Interviewer: The target is an anti-sigma regulatory factor from a Clostridiales bacterium.

Target sequence: MNNDIITLIVPAKPEYVMIARLTSAAFASRLGFDVDQIEDIKMSVAEAIILILNQAVKPRELLIKFKHLNQDIHIDITGQGDWIETNISSQDIDHAQLSRYILGSMMDEVEFKTDNGIMRAICMHKGCGGSS

Starting nanobody: QVQLVESGGGLVQAGGSLRLSCTASGYKGVFYIMAWYRQAPGKERELVAAILYHGREAYADSVKGRFTISRDNTKNTVSLQMDSLKPEDTAVYYCNAYIEIGGTYIYESFWGQGTQVTVSS

Designer: All structures and binding effects here are model predictions, so experiments might show something different.

Interviewer: What do Ala58Ile and Tyr98His do, numbering the nanobody sequentially? Ala58 in CDR2 rests on target Tyr101, and Tyr98 in CDR3 on target His95 and Leu98.

Designer: Predicted affinity is higher, and both mutations enter the working design. Ile58 adds target Ile102, while His98 keeps His95. Binder framework residues Tyr37 and Arg45 gain contacts with target Asp94 and Gln97. Isoleucine may fill the hydrophobic surface better, though either mutation could be responsible.

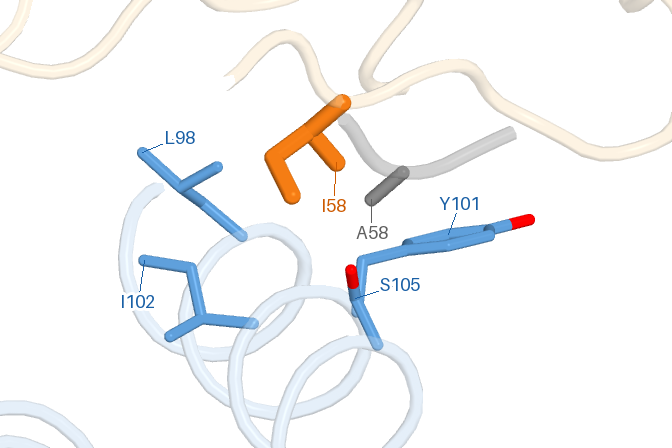
Ala58Ile beside target Leu98, Tyr101, Ile102 and Ser105, with the old side chain gray, the new orange and the target blue. Throughout, dashed lines are the polar contacts of just the one model drawn; the description keeps to bonds found in a majority of the models.

Interviewer: And Tyr59Glu with Tyr107Phe? Tyr59 in CDR2 grazes target Tyr101; Tyr107 in CDR3 hydrogen-bonds to target Glu47 and lies against His95.

Designer: The modelled interaction gets stronger, so both are carried forward. Glu59 still only grazes, and Phe107 has no lasting contact. Added contacts from binder Tyr53, His54 and Arg56 may explain the gain.

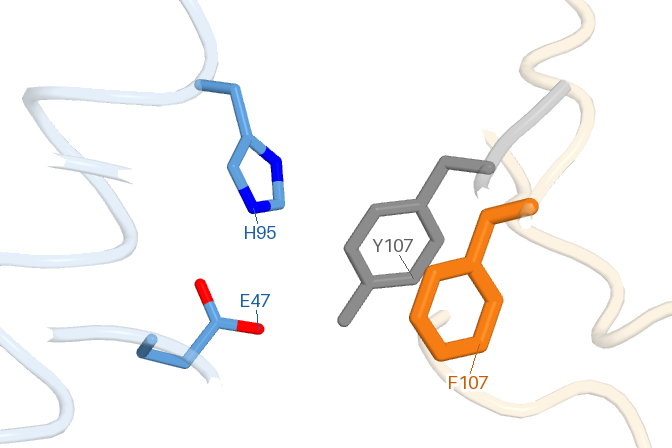
Tyr107Phe with target Glu47 and His95.

Interviewer: What about Ala50Ile and Arg56Leu in CDR2? Ala50 touches target Leu98. Arg56 forms a salt bridge with target Asp40, hydrogen-bonds to Ser105 and leans on Met106.

Designer: This pair is expected to reduce affinity. Ile50 adds target Tyr101, but Leu56 keeps only Met106. Leucine cannot replace arginine's charge or hydrogen bonds, a likely cost.

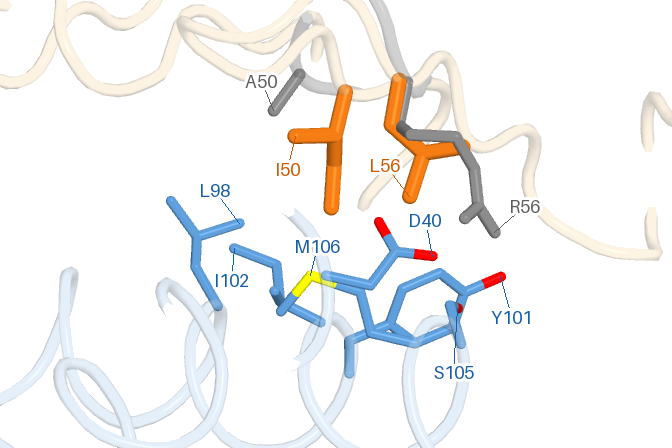
Arg56Leu and Ala50Ile near target Asp40, Leu98, Tyr101, Ser105 and Met106.

Interviewer: How do Tyr32Trp and Tyr105Arg fare? Tyr32 in CDR1 sits on target Met43; Tyr105 in CDR3 covers target Val17, Met18, Arg21 and Ala46.

Designer: Predicted affinity is lower. Trp32 adds target Arg21, Ala46 and a hydrogen bond to Glu47, while Arg105 finds no stable partner. The contacts don't settle whether the bulkier ring or the arginine is responsible.

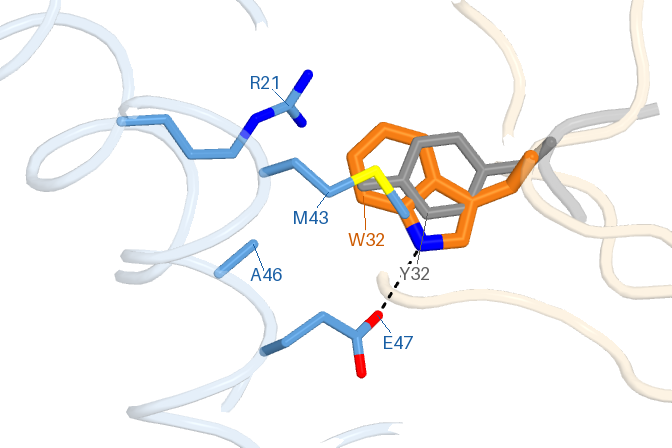
Tyr32Trp with target Arg21, Met43, Ala46 and Glu47.

Interviewer: Take Glu100Gln and Ile101Leu, at CDR3 positions with no persistent target contact.

Designer: Predicted affinity is about the same, and neither is kept. Gln100 just brushes target Met18 and Leu101 stays clear, so these conservative swaps probably have little to affect.

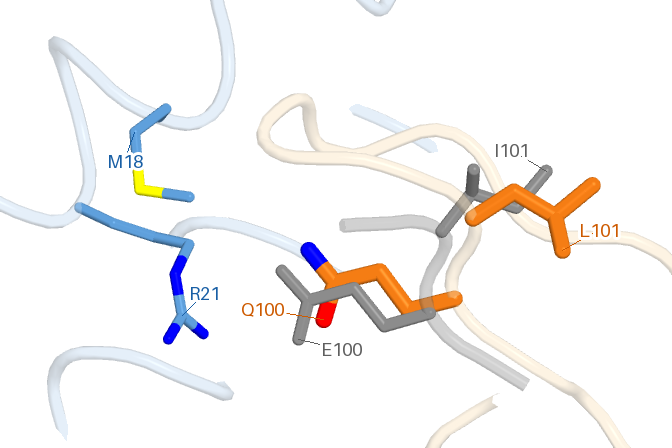
Glu100Gln and Ile101Leu near target Met18 and Arg21.

Interviewer: What happens with Ile58Asn and Tyr105Pro? Ile58 lies on target Leu98, Tyr101 and Ile102, and Tyr105 on the patch around target Val17.

Designer: The modelled interaction gets much weaker. Asn58 only skims target Tyr101 and Ser105, and Pro105 retains just Val17. A polar amide probably suits Ile58's hydrophobic site poorly, but this step alone can't separate the mutations.

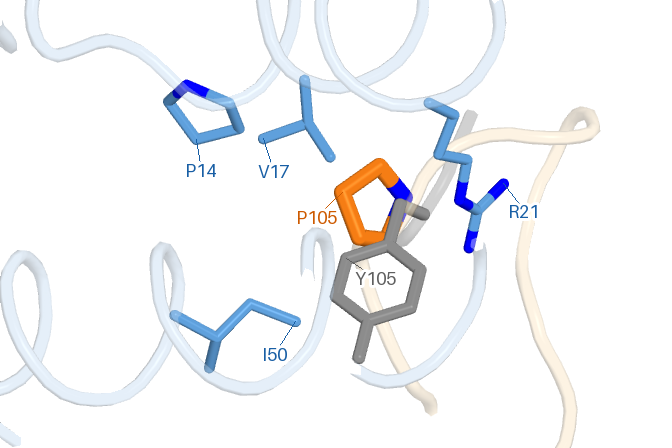
Tyr105Pro near target Pro14, Val17, Arg21 and Ile50, with the old binder laid onto the new pose.

Interviewer: And Arg56Ser with Glu59Asp? Arg56 links target Asp40, Ser105 and Met106, while Glu59 hardly reaches target Tyr101.

Designer: Together they are expected to reduce affinity. Ser56 hydrogen-bonds to Asp40 alone, and Asp59 loses touch. Serine seems too short to span these partners and cannot form a salt bridge.

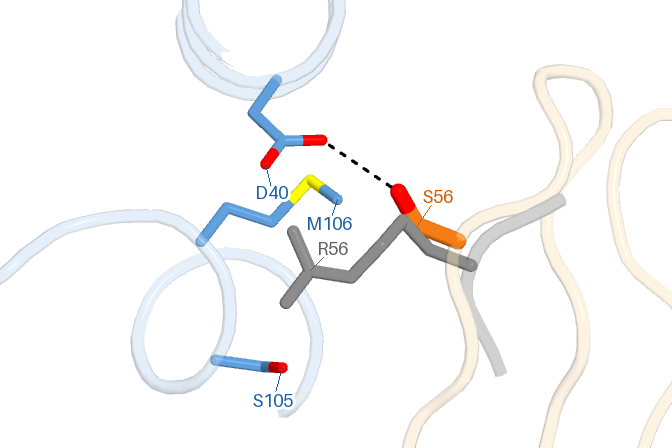
Arg56Ser with target Asp40, Ser105 and Met106.

Interviewer: Consider Tyr32Phe and Leu52Lys. Both old residues contact target Met43, and Leu52 in CDR2 also meets target Ile102.

Designer: Predicted affinity is far lower. The binder can't be placed reliably, so its new contacts are unknown. Burying lysine's charge between hydrophobic residues is a plausible cause, though the lost tyrosine hydroxyl may contribute.

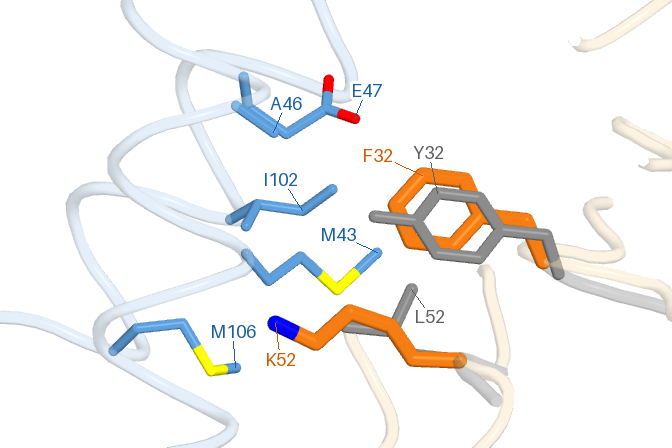
Leu52Lys and Tyr32Phe near target Met43, Glu47, Ile102 and Met106, with the variant laid onto the earlier pose.

Interviewer: What if Tyr105Pro comes with Ile33Ala? Ile33 in CDR1 touches target Met43 and Leu98; Tyr105 covers the target's Val17 patch.

Designer: The modelled interaction is essentially unchanged, and the working design stays. Ala33 scarcely reaches Leu98, and Pro105 again holds only Val17. Both larger side chains appear dispensable, which points to Ile58Asn as the main problem in the earlier proline pairing.

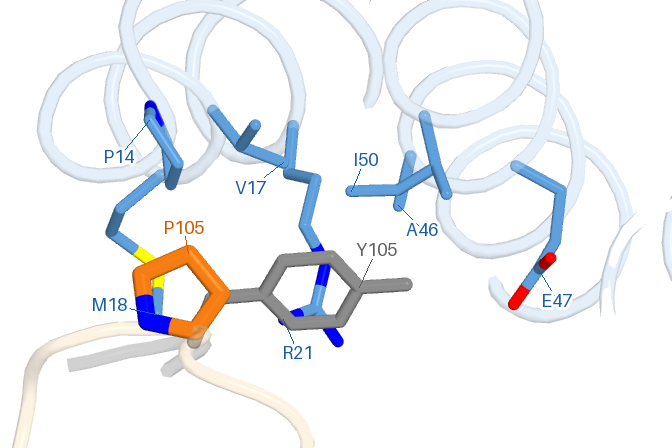
Tyr105Pro near target Val17, Met18, Arg21 and Ala46.

Interviewer: How about Arg56Tyr and Glu59Ser? Arg56 pairs with target Asp40 and bonds to Ser105; Glu59 sits at the edge of target Tyr101.

Designer: Predicted affinity is lower. Tyr56 rests against target Ser105 and Met106 without the salt bridge or hydrogen bonds, and Ser59 remains marginal. Bulk apparently can't substitute for those polar links.

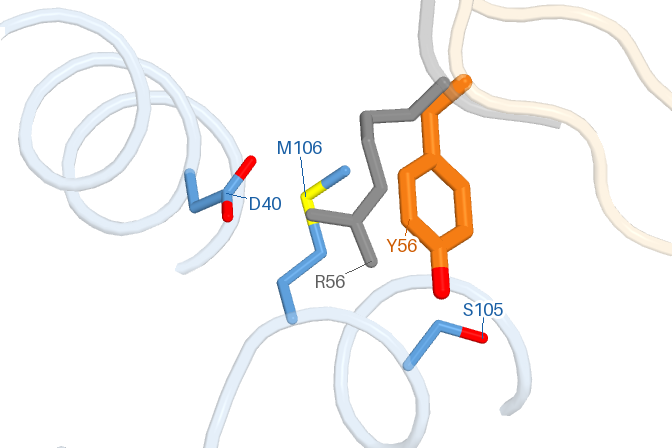
Arg56Tyr with target Asp40, Ser105 and Met106.

Interviewer: What of Tyr53Asp and Ile58Val? Tyr53 in CDR2 hydrogen-bonds to target Glu39 and lies across Met43. Ile58 covers target Leu98, Tyr101 and Ile102.

Designer: They are expected to reduce affinity sharply. Asp53 makes no lasting contact, and Val58 touches only target Tyr101 and Ser105. Both give up packing, and aspartate may also be repelled by the target's acidic Glu39 and Asp40.

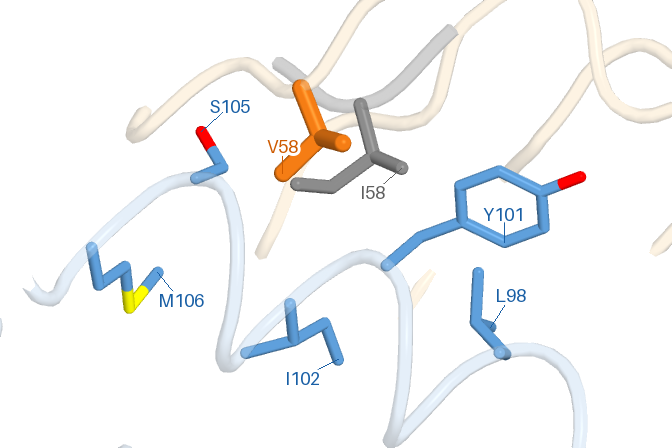
Ile58Val near target Leu98, Tyr101, Ile102 and Ser105.

Interviewer: And Gly103Lys with Tyr105Phe in CDR3? Gly103 brushes target Met18, while Tyr105 spreads over target Val17, Met18, Arg21 and Ala46.

Designer: Predicted affinity holds about level, and neither is adopted. Phe105 preserves that packing and Lys103 engages nothing steadily, suggesting the hydroxyl adds little and the loop has room for lysine.

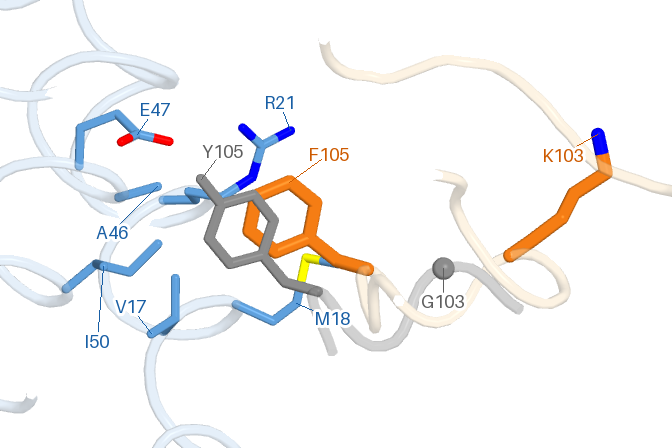
Tyr105Phe and Gly103Lys near target Val17, Met18, Arg21 and Ala46.

Interviewer: In the same loop, what do Thr104Arg and Tyr105Lys do? Thr104 has no regular partner, and Tyr105 has its patch around target Val17.

Designer: The modelled interaction changes little, so the working design stands. Arg104 skims target Pro14 and Glu15, and Lys105 loses the patch entirely. That packing evidently matters little, which casts suspicion on Tyr32Trp in the earlier pairing with Tyr105Arg.

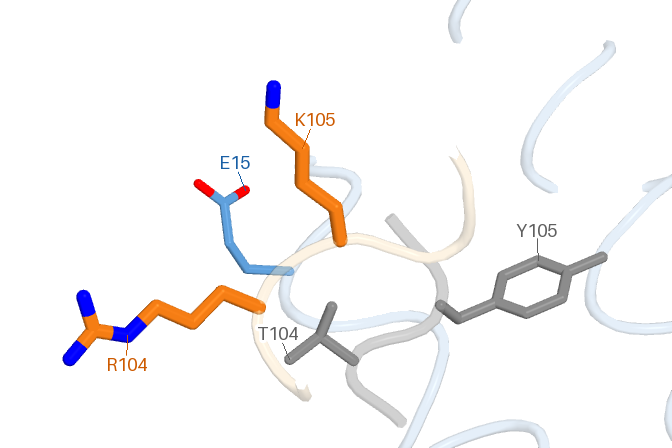
Tyr105Lys and Thr104Arg near target Glu15, with the old binder laid onto the new pose.

Interviewer: What about Ala50Pro and Leu52Phe? Ala50 meets target Leu98, and Leu52 sits between target Met43 and Ile102.

Designer: Predicted affinity is much lower. Phe52 adds target Met106, but Pro50 loses Leu98 and binder Tyr37 lets go of target Asp94. Proline may distort the strand, or the larger ring may shift the binder.

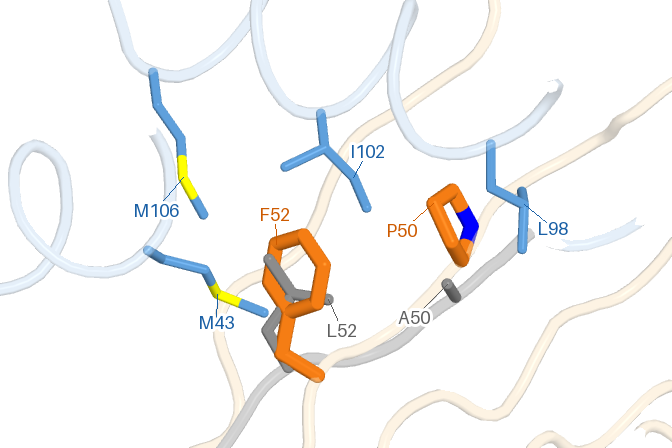
Leu52Phe and Ala50Pro with target Met43, Leu98, Ile102 and Met106.

Interviewer: Suppose Arg56Leu is paired with Ile33Met. Arg56 joins target Asp40, Ser105 and Met106; Ile33 contacts target Met43 and Leu98.

Designer: The modelled interaction gets far weaker. Met33 keeps only Leu98, Leu56 keeps only Met106, and binder His54 loses its hydrogen bond to Asp40. Losing both links to that aspartate probably hurts, and methionine may fit poorly even where alanine is tolerated.

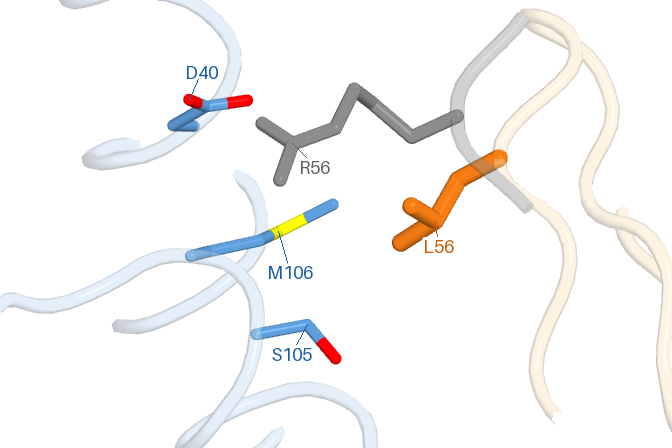
Arg56Leu with target Asp40, Ser105 and Met106.

Interviewer: And Tyr53Lys with Arg56Tyr? Tyr53 engages target Glu39 and Met43, and Arg56 target Asp40, Ser105 and Met106.

Designer: These are expected to reduce affinity. Lys53 finds no steady partner despite the nearby acids, while Tyr56 merely rests on Ser105 and Met106. Opposite charge alone seems not to replace Tyr53's ring, though losing Arg56 could explain the result by itself.

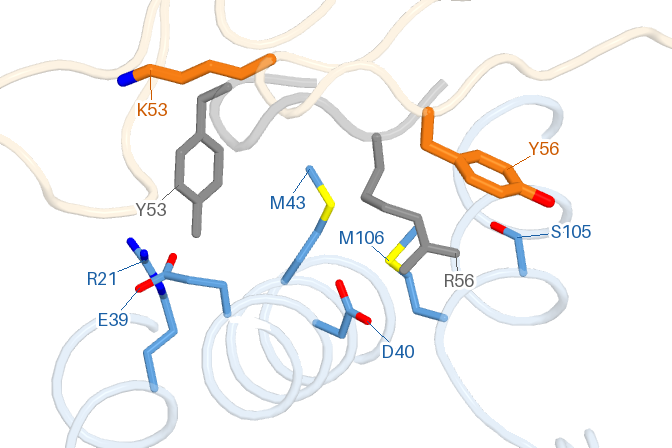
Arg56Tyr and Tyr53Lys near target Glu39, Asp40, Met43, Ser105 and Met106.

Interviewer: Which design comes out best overall?

Designer: The working design from the second step, carrying Ala58Ile, Tyr59Glu, Tyr98His and Tyr107Phe. Its interface is confidently modelled, and its predicted affinity is higher than the starting nanobody's.

Final sequence: QVQLVESGGGLVQAGGSLRLSCTASGYKGVFYIMAWYRQAPGKERELVAAILYHGREIEADSVKGRFTISRDNTKNTVSLQMDSLKPEDTAVYYCNAHIEIGGTYIFESFWGQGTQVTVSS

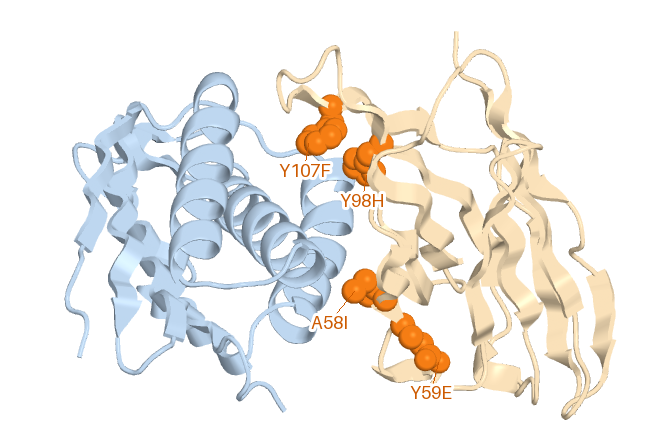
The final complex, with the target pale blue, the binder pale orange and the changed side chains as orange spheres.

Interviewer: What does this target want from a binder?

Designer: Since mutations come in pairs, individual roles are inferred, but the predictions favor an interface built around CDR2. Binder position 56 suits arginine, which joins target Asp40 to Ser105, with binder His54 also bonding to Asp40. Binder Tyr53 supplies a ring and a hydrogen bond at target Met43 and Glu39. Binder Leu52 and Ile58 provide medium-sized hydrophobic side chains for the surface formed by target Met43, Leu98, Tyr101 and Ile102, with small binder Ala50 alongside.

The favored design also keeps Tyr32 against target Met43, His98 against target His95, and framework Tyr37 and Arg45 against target Asp94. Binder positions 100, 101 and 103 to 105 look tolerant. The predictions argue against replacing Arg56, putting charges at binder positions 52 or 53, making 58 smaller or polar, or combining proline at 50 with extra bulk at 52.